Client: The target is a type II toxin-antitoxin system RelE/ParE family toxin from Pseudomonadota: MTTAKVIFGPEVDAAMVRLIDFVSVDEIPDVVHFLEQVQTRLVKALATFPQSGAPFQGDVRMFAVSGYTFLYEYHAPTNEVHILSMIAPGQDWR

The starting nanobody, numbered sequentially, is: DVQLVESGGGLVQPGGSLRLSCAASESISNFLYVAWYRQGPGEQRELVAVIILGGTKKYADSVKGRFTISRDNAKNMVYLLMSNLRPEDTAVYYCNRSSDGPWGQGTQVTVSS

The predicted pose of the binder on its target:
Amino acid sequence: MTTAKVIFGPEVDAAMVRLIDFVSVDEIPDVVHFLEQVQTRLVKALATFPQSGAPFQGDVRMFAVSGYTFLYEYHAPTNEVHILSMIAPGQDWR
Amino acid sequence: DVQLVESGGGLVQPGGSLRLSCAASESISNFLYVAWYRQGPGEQRELVAVIILGGTKKYADSVKGRFTISRDNAKNMVYLLMSNLRPEDTAVYYCNRSSDGPWGQGTQVTVSS
């Protein structure tokens, strides 16, 4: 019944900045609304079931939300999920 | 469960400055973004400034070079420093972590000679 703390890393920030950089200021509220929904679903899933993501490499797991792939690690001693990166659907890996 | 409360508005002459404050009831370190919006008389609410997780800032063209958004995670505060204010900046200002609300009461900024 213990939920994990979900922590977003700097590469996730960079990915969000890239998404926002492609839109006008007028479009930012829609983009932010979408990203907030994605974040809410991700946090809800991984806070409750931190090991539900598929194995990726080493201790890194992956979890998909709304077509985005999130790479993360679960740190059991601290009960923390560390989100390492966010990968957009259909995007080249830049 | 997180409340954002705006303050710091007031009456100011053109060319003046104000700093608006947005106080959060919980840690803001996990917020995807915090933004300032404003709504003038008879107008739709518009985005003024945004600060994103990690510190990146963006501004509406109408306020670039005059407004600065910042945050203080230790105090759970987000600020909007407004400089060189103009009558068209008159509006109720809101901070929010979501474009759909819920919205606070806002803080009135009136720029008038």

All structures and binding effects here are predictions, so experiments might show something different.

How does the binder mutant S98N/S99A/D100R do?

Consultant: It ranks about the same, so the start, which has no reliable pose, remains the working design. In the mutant's CDR3, N98 meets target E36, A99 rests on target P29, and R100 forms a salt bridge with target D30. These plausible contacts bring no clear gain.

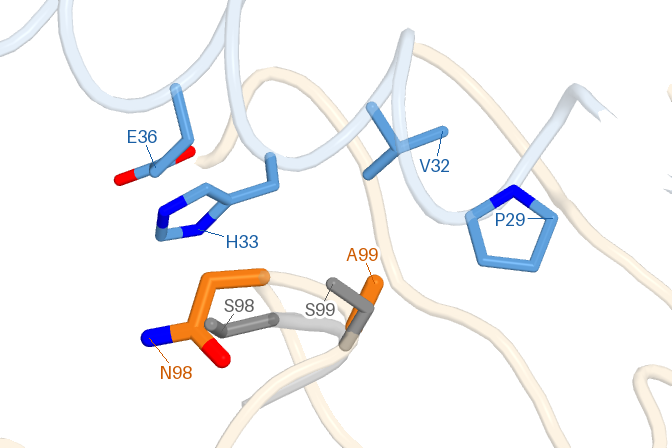
S99A and S98N near target P29, V32, H33 and E36, with old side chains gray, new ones orange and target residues blue. Dashes in these pictures mark polar contacts in a single prediction; the description keeps to bonds found in a majority of the models.

Client: What about Y33G/T56R/D100R?

Consultant: Predicted affinity increases, and this becomes the working design. In CDR2, R56 forms a salt bridge with target D21. In CDR1, G33 only grazes target V32 and E36, while R100 finds no lasting partner. Removing the bulky tyrosine may let the binder settle, though no change is isolated.

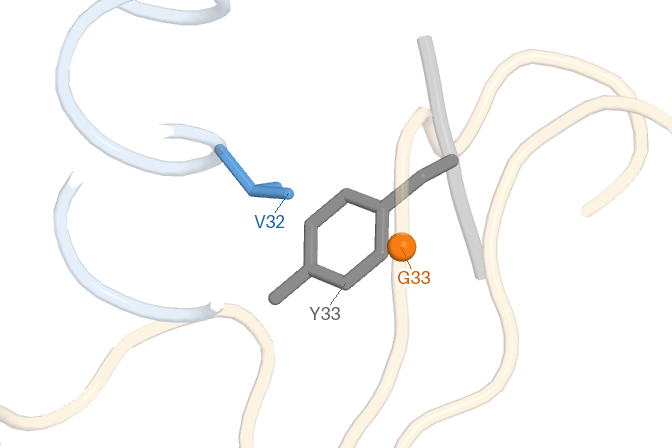
Y33G beside target V32.

Client: And G33R/Y59L/S98T?

Consultant: It ranks far worse and is dropped. In the working design, S98 lies against target H33 and Y59 skims target V25. The mutant cannot be placed reliably, so crowding by arginine at binder position 33 is only a guess.

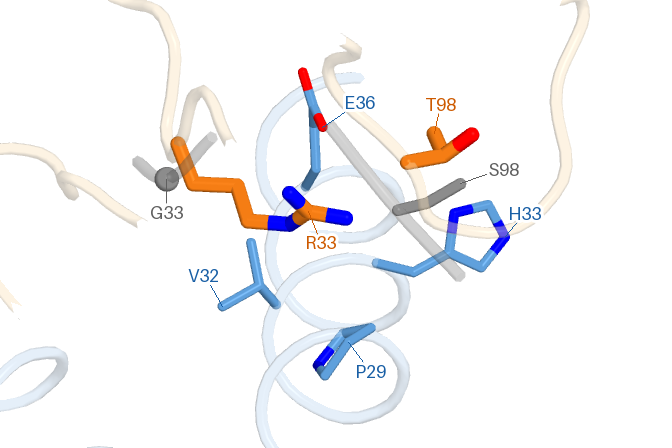
G33R and S98T near target P29, V32, H33 and E36.

Client: What does G33S/V34M do?

Consultant: Predicted affinity is essentially unchanged, so the working design stays. Like glycine, S33 just brushes target V32, and neither residue at binder position 34 engages the target steadily. Binder S99 trades a hydrogen bond to target D30 for packing on target P29. A small side chain seems tolerated at 33.

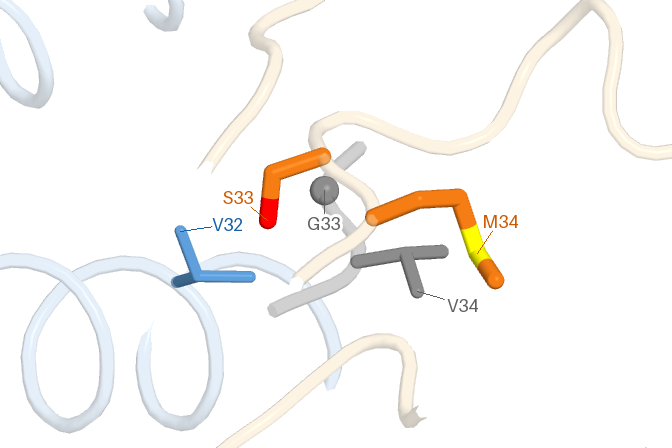
G33S and V34M with target V32.

Client: How does L53D/R97L fare?

Consultant: It is predicted to destabilize the complex greatly and is discarded. Binder L53 normally rests against target D13, and R97 pairs with target E36. No dependable pose emerges, but putting one acid beside another while removing a salt bridge plausibly hurts on this acidic surface.

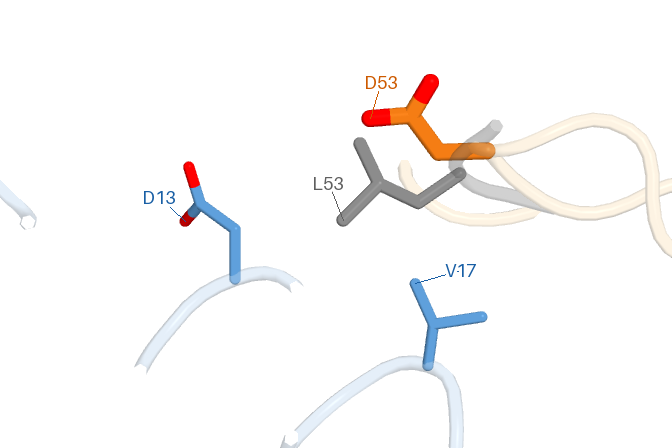
L53D near target D13 and V17.

Client: What happens with F31I/L32A/G33K?

Consultant: Predicted affinity decreases sharply, so the working design stands. Binder F31 hardly reaches target E36, but L32 nestles among target M16, I20, V32 and L35. Alanine probably underfills that hydrophobic patch, and lysine may be too long at 33, although the mutant's placement is uncertain.

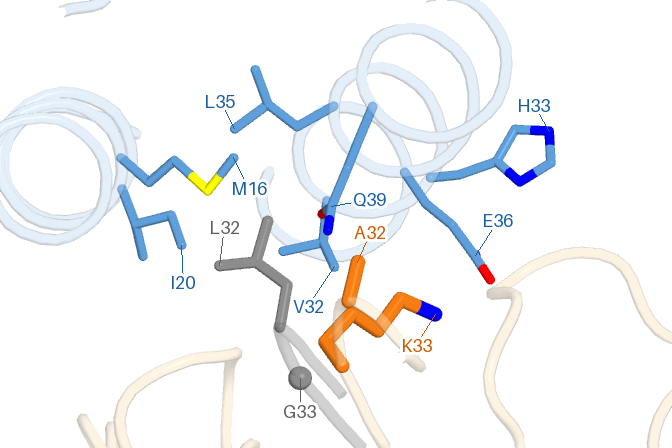
L32A and G33K with target M16, I20, V32, L35 and E36.

Client: And F31D/R56Q/Y59V?

Consultant: This mutant ranks worse and is set aside. Its pose is unresolved, but glutamine cannot reproduce R56's salt bridge to target D21, and aspartate at binder position 31 might repel target E36. Binder F31 and Y59 make only marginal contacts beforehand.

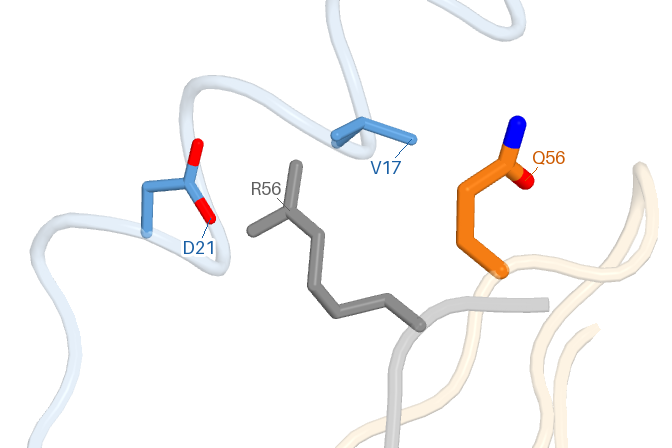
R56Q beside target V17 and D21.

Client: What about L32F/I52L?

Consultant: The ranking hardly moves, and neither change is kept. Binder F32 retains target M16, L35 and E36 but loses target I20 and V32, while L52 covers target I20 as isoleucine does. The aromatic ring offers no evident advantage.

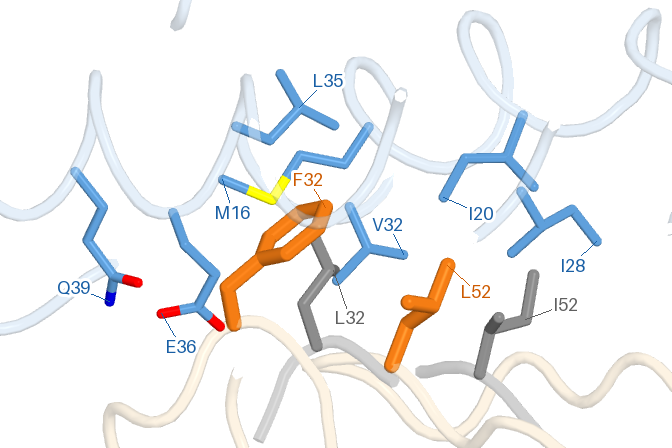
L32F and I52L among target M16, I20, V32, L35 and E36.

Client: How about L32I/S98N?

Consultant: It is predicted to stabilize the complex and becomes the working design. Binder I32 holds most of the hydrophobic patch, though it gives up target I20 and a backbone hydrogen bond to target E36. Binder N98 stays against target H33 and adds a hydrogen bond to E36, perhaps because its amide reaches farther than serine's hydroxyl. Binder L53 also gains target M16. Either change could be responsible.

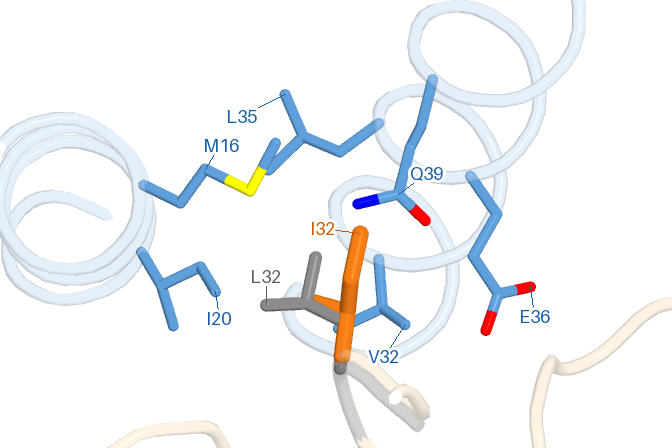
L32I among target M16, I20, V32, L35, E36 and Q39.

Client: What does L53Y/R97K give?

Consultant: A large decrease in predicted affinity, so it is dropped. Binder Y53 keeps target D13 but exchanges target M16 for F8. K97 preserves the salt bridge to target E36, yet binder N98 loses its hydrogen bond there, and binder K58 loses a salt bridge to target D21. The larger ring may shift the binder.

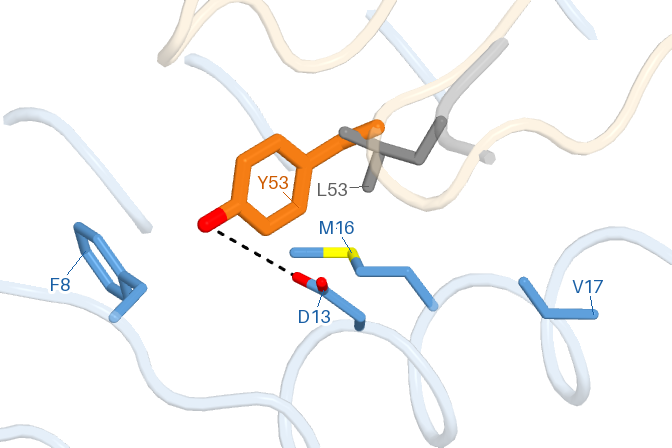
L53Y near target F8, D13, M16 and V17.

Client: And I32T/G33Y?

Consultant: It ranks far worse and is not kept. There is no trustworthy pose to inspect. Threonine would bring a polar hydroxyl to I32's place among target M16, V32 and L35, while tyrosine restores bulk where glycine skims target V32. Both could interfere.

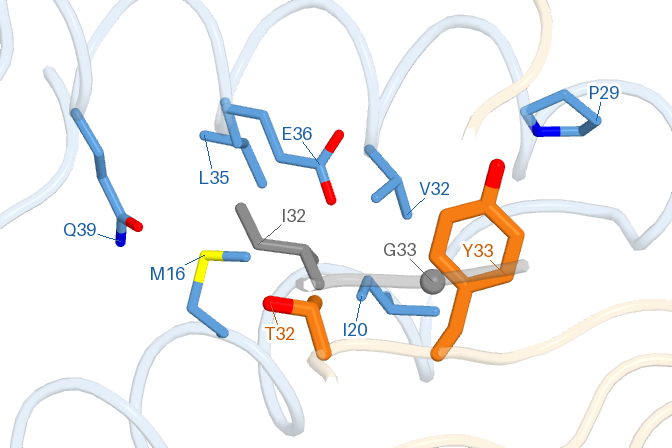
I32T and G33Y with target M16, P29, V32, L35 and E36.

Client: How does L53F/R100S compare?

Consultant: It is predicted to destabilize the complex substantially, leaving the working design in place. Binder F53 touches target D13 but loses M16. In the working design, R100 now forms a salt bridge with target D30 and leans on target H33, whereas the short, neutral serine scarcely reaches D30. Binder N98's hydrogen bond to target E36 also disappears.

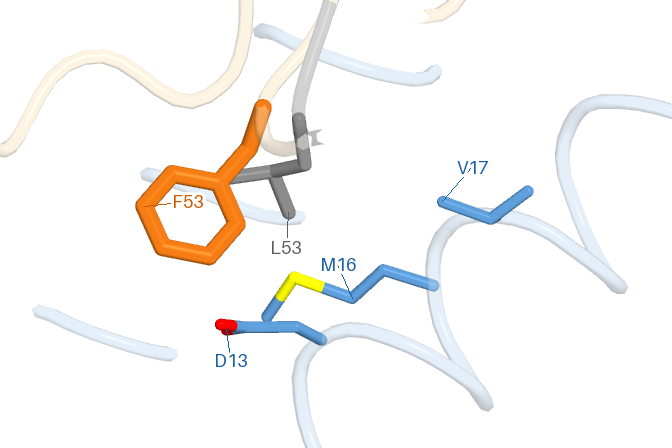
L53F beside target D13, M16 and V17.

Client: What about G54L/K58R?

Consultant: This one ranks better and becomes the working design. Where glycine has no stable contact, L54 lies against target D13, A14 and V17. R58 keeps lysine's packing on target V25 and I28, but swaps the salt bridge to target D21 for hydrogen bonds to the backbone of target I20 and V23. Both the added nonpolar surface and arginine's extra hydrogen-bond donors may help.

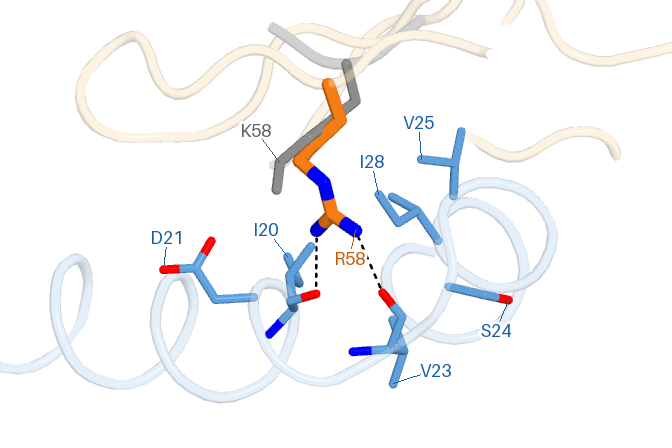
K58R near target I20, D21, V23, V25 and I28.

Client: And I52Y/L53F?

Consultant: Predicted affinity decreases steeply, so neither is kept. Binder Y52 loses target V17 but hydrogen-bonds to target D21, and F53 adds V17 to its contacts with target D13 and M16. Elsewhere, binder I32, Y37 and L54 lose target M16, P29 and D13, respectively. The rings may gain local contacts at the expense of the wider fit.

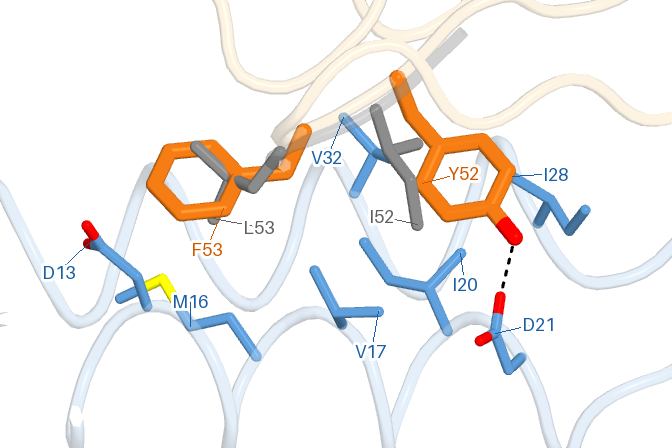
L53F and I52Y with target D13, M16, V17, I20 and D21.

Client: What comes of I52L/G55D/R56K?

Consultant: It ranks about level with the working design, which stays. Binder L52 keeps target I20 but loses V17, and D55, like glycine, has no consistent partner. K56 reproduces arginine's packing on target V17 and salt bridge to target D21, suggesting that either positive residue serves.

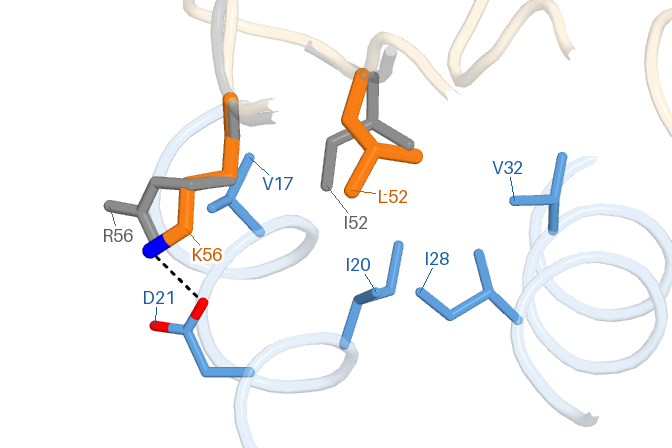
I52L and R56K near target V17, I20 and D21.

Client: How does G33A/I52L/S99A do?

Consultant: Predicted affinity increases, and the changes are carried forward. A33 packs against target V32 and A99 against target P29, where glycine and serine make only glancing contact. Binder R58 gains a salt bridge to target D21, and R100 a hydrogen bond to target P29's backbone, while binder L52 and L54 let go of target V17. Since I52L also appears in neutral mutants, the alanines' snug nonpolar contacts are the likelier cause, though neither is tested alone.

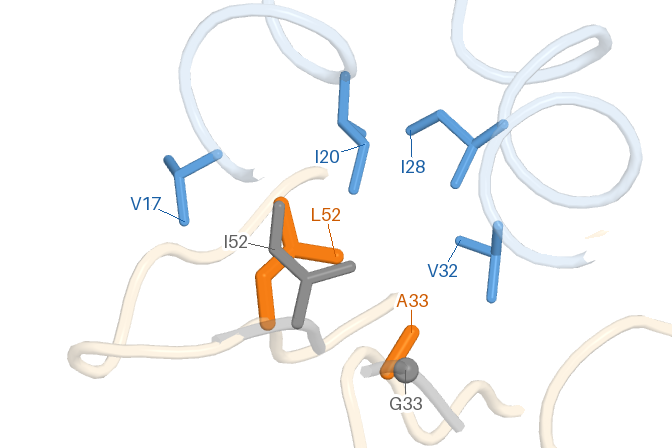
I52L and G33A with target V17, I20, I28 and V32.

Client: Which design is best overall?

Consultant: That one, which ranks far better than the start and has a confidently predicted interface. It carries L32I/Y33A/I52L/G54L/T56R/K58R/S98N/S99A/D100R: DVQLVESGGGLVQPGGSLRLSCAASESISNFIAVAWYRQGPGEQRELVAVILLLGRKRYADSVKGRFTISRDNAKNMVYLLMSNLRPEDTAVYYCNRNARGPWGQGTQVTVSS

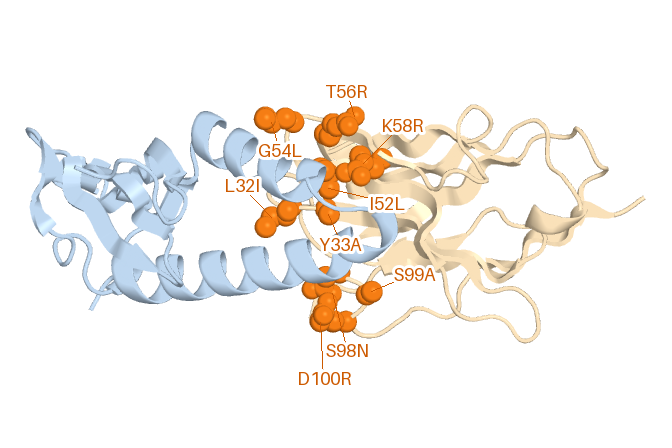
The final complex, with the target pale blue, the binder pale orange and side chains that differ from the start as orange spheres.

Client: So what does this target want from a binder?

Consultant: The predictions favor aliphatic packing bordered by positive charge, though the changes come in groups, so individual preferences are inferred.

In CDR1, they favor isoleucine or leucine at 32 for the patch around target M16, V32 and L35, and a small residue such as alanine at 33. In CDR2, leucine or isoleucine at 52 covers target I20, and leucines at 53 and 54 cover target D13, A14 and M16. Binder A99 and framework Y37, L47 and V50 pack around target V25, I28 and P29.

For the target's acids, they favor arginine or lysine at binder position 56 and arginine at 58 facing D21, binder R97 and N98 facing E36, and binder R100 facing D30.

They disfavor mutants with bulky residues at binder position 33, alanine or threonine at 32, tyrosine at 52, or an aromatic or acidic residue at 53, as well as those lacking the positive charge at 56, 97 or 100.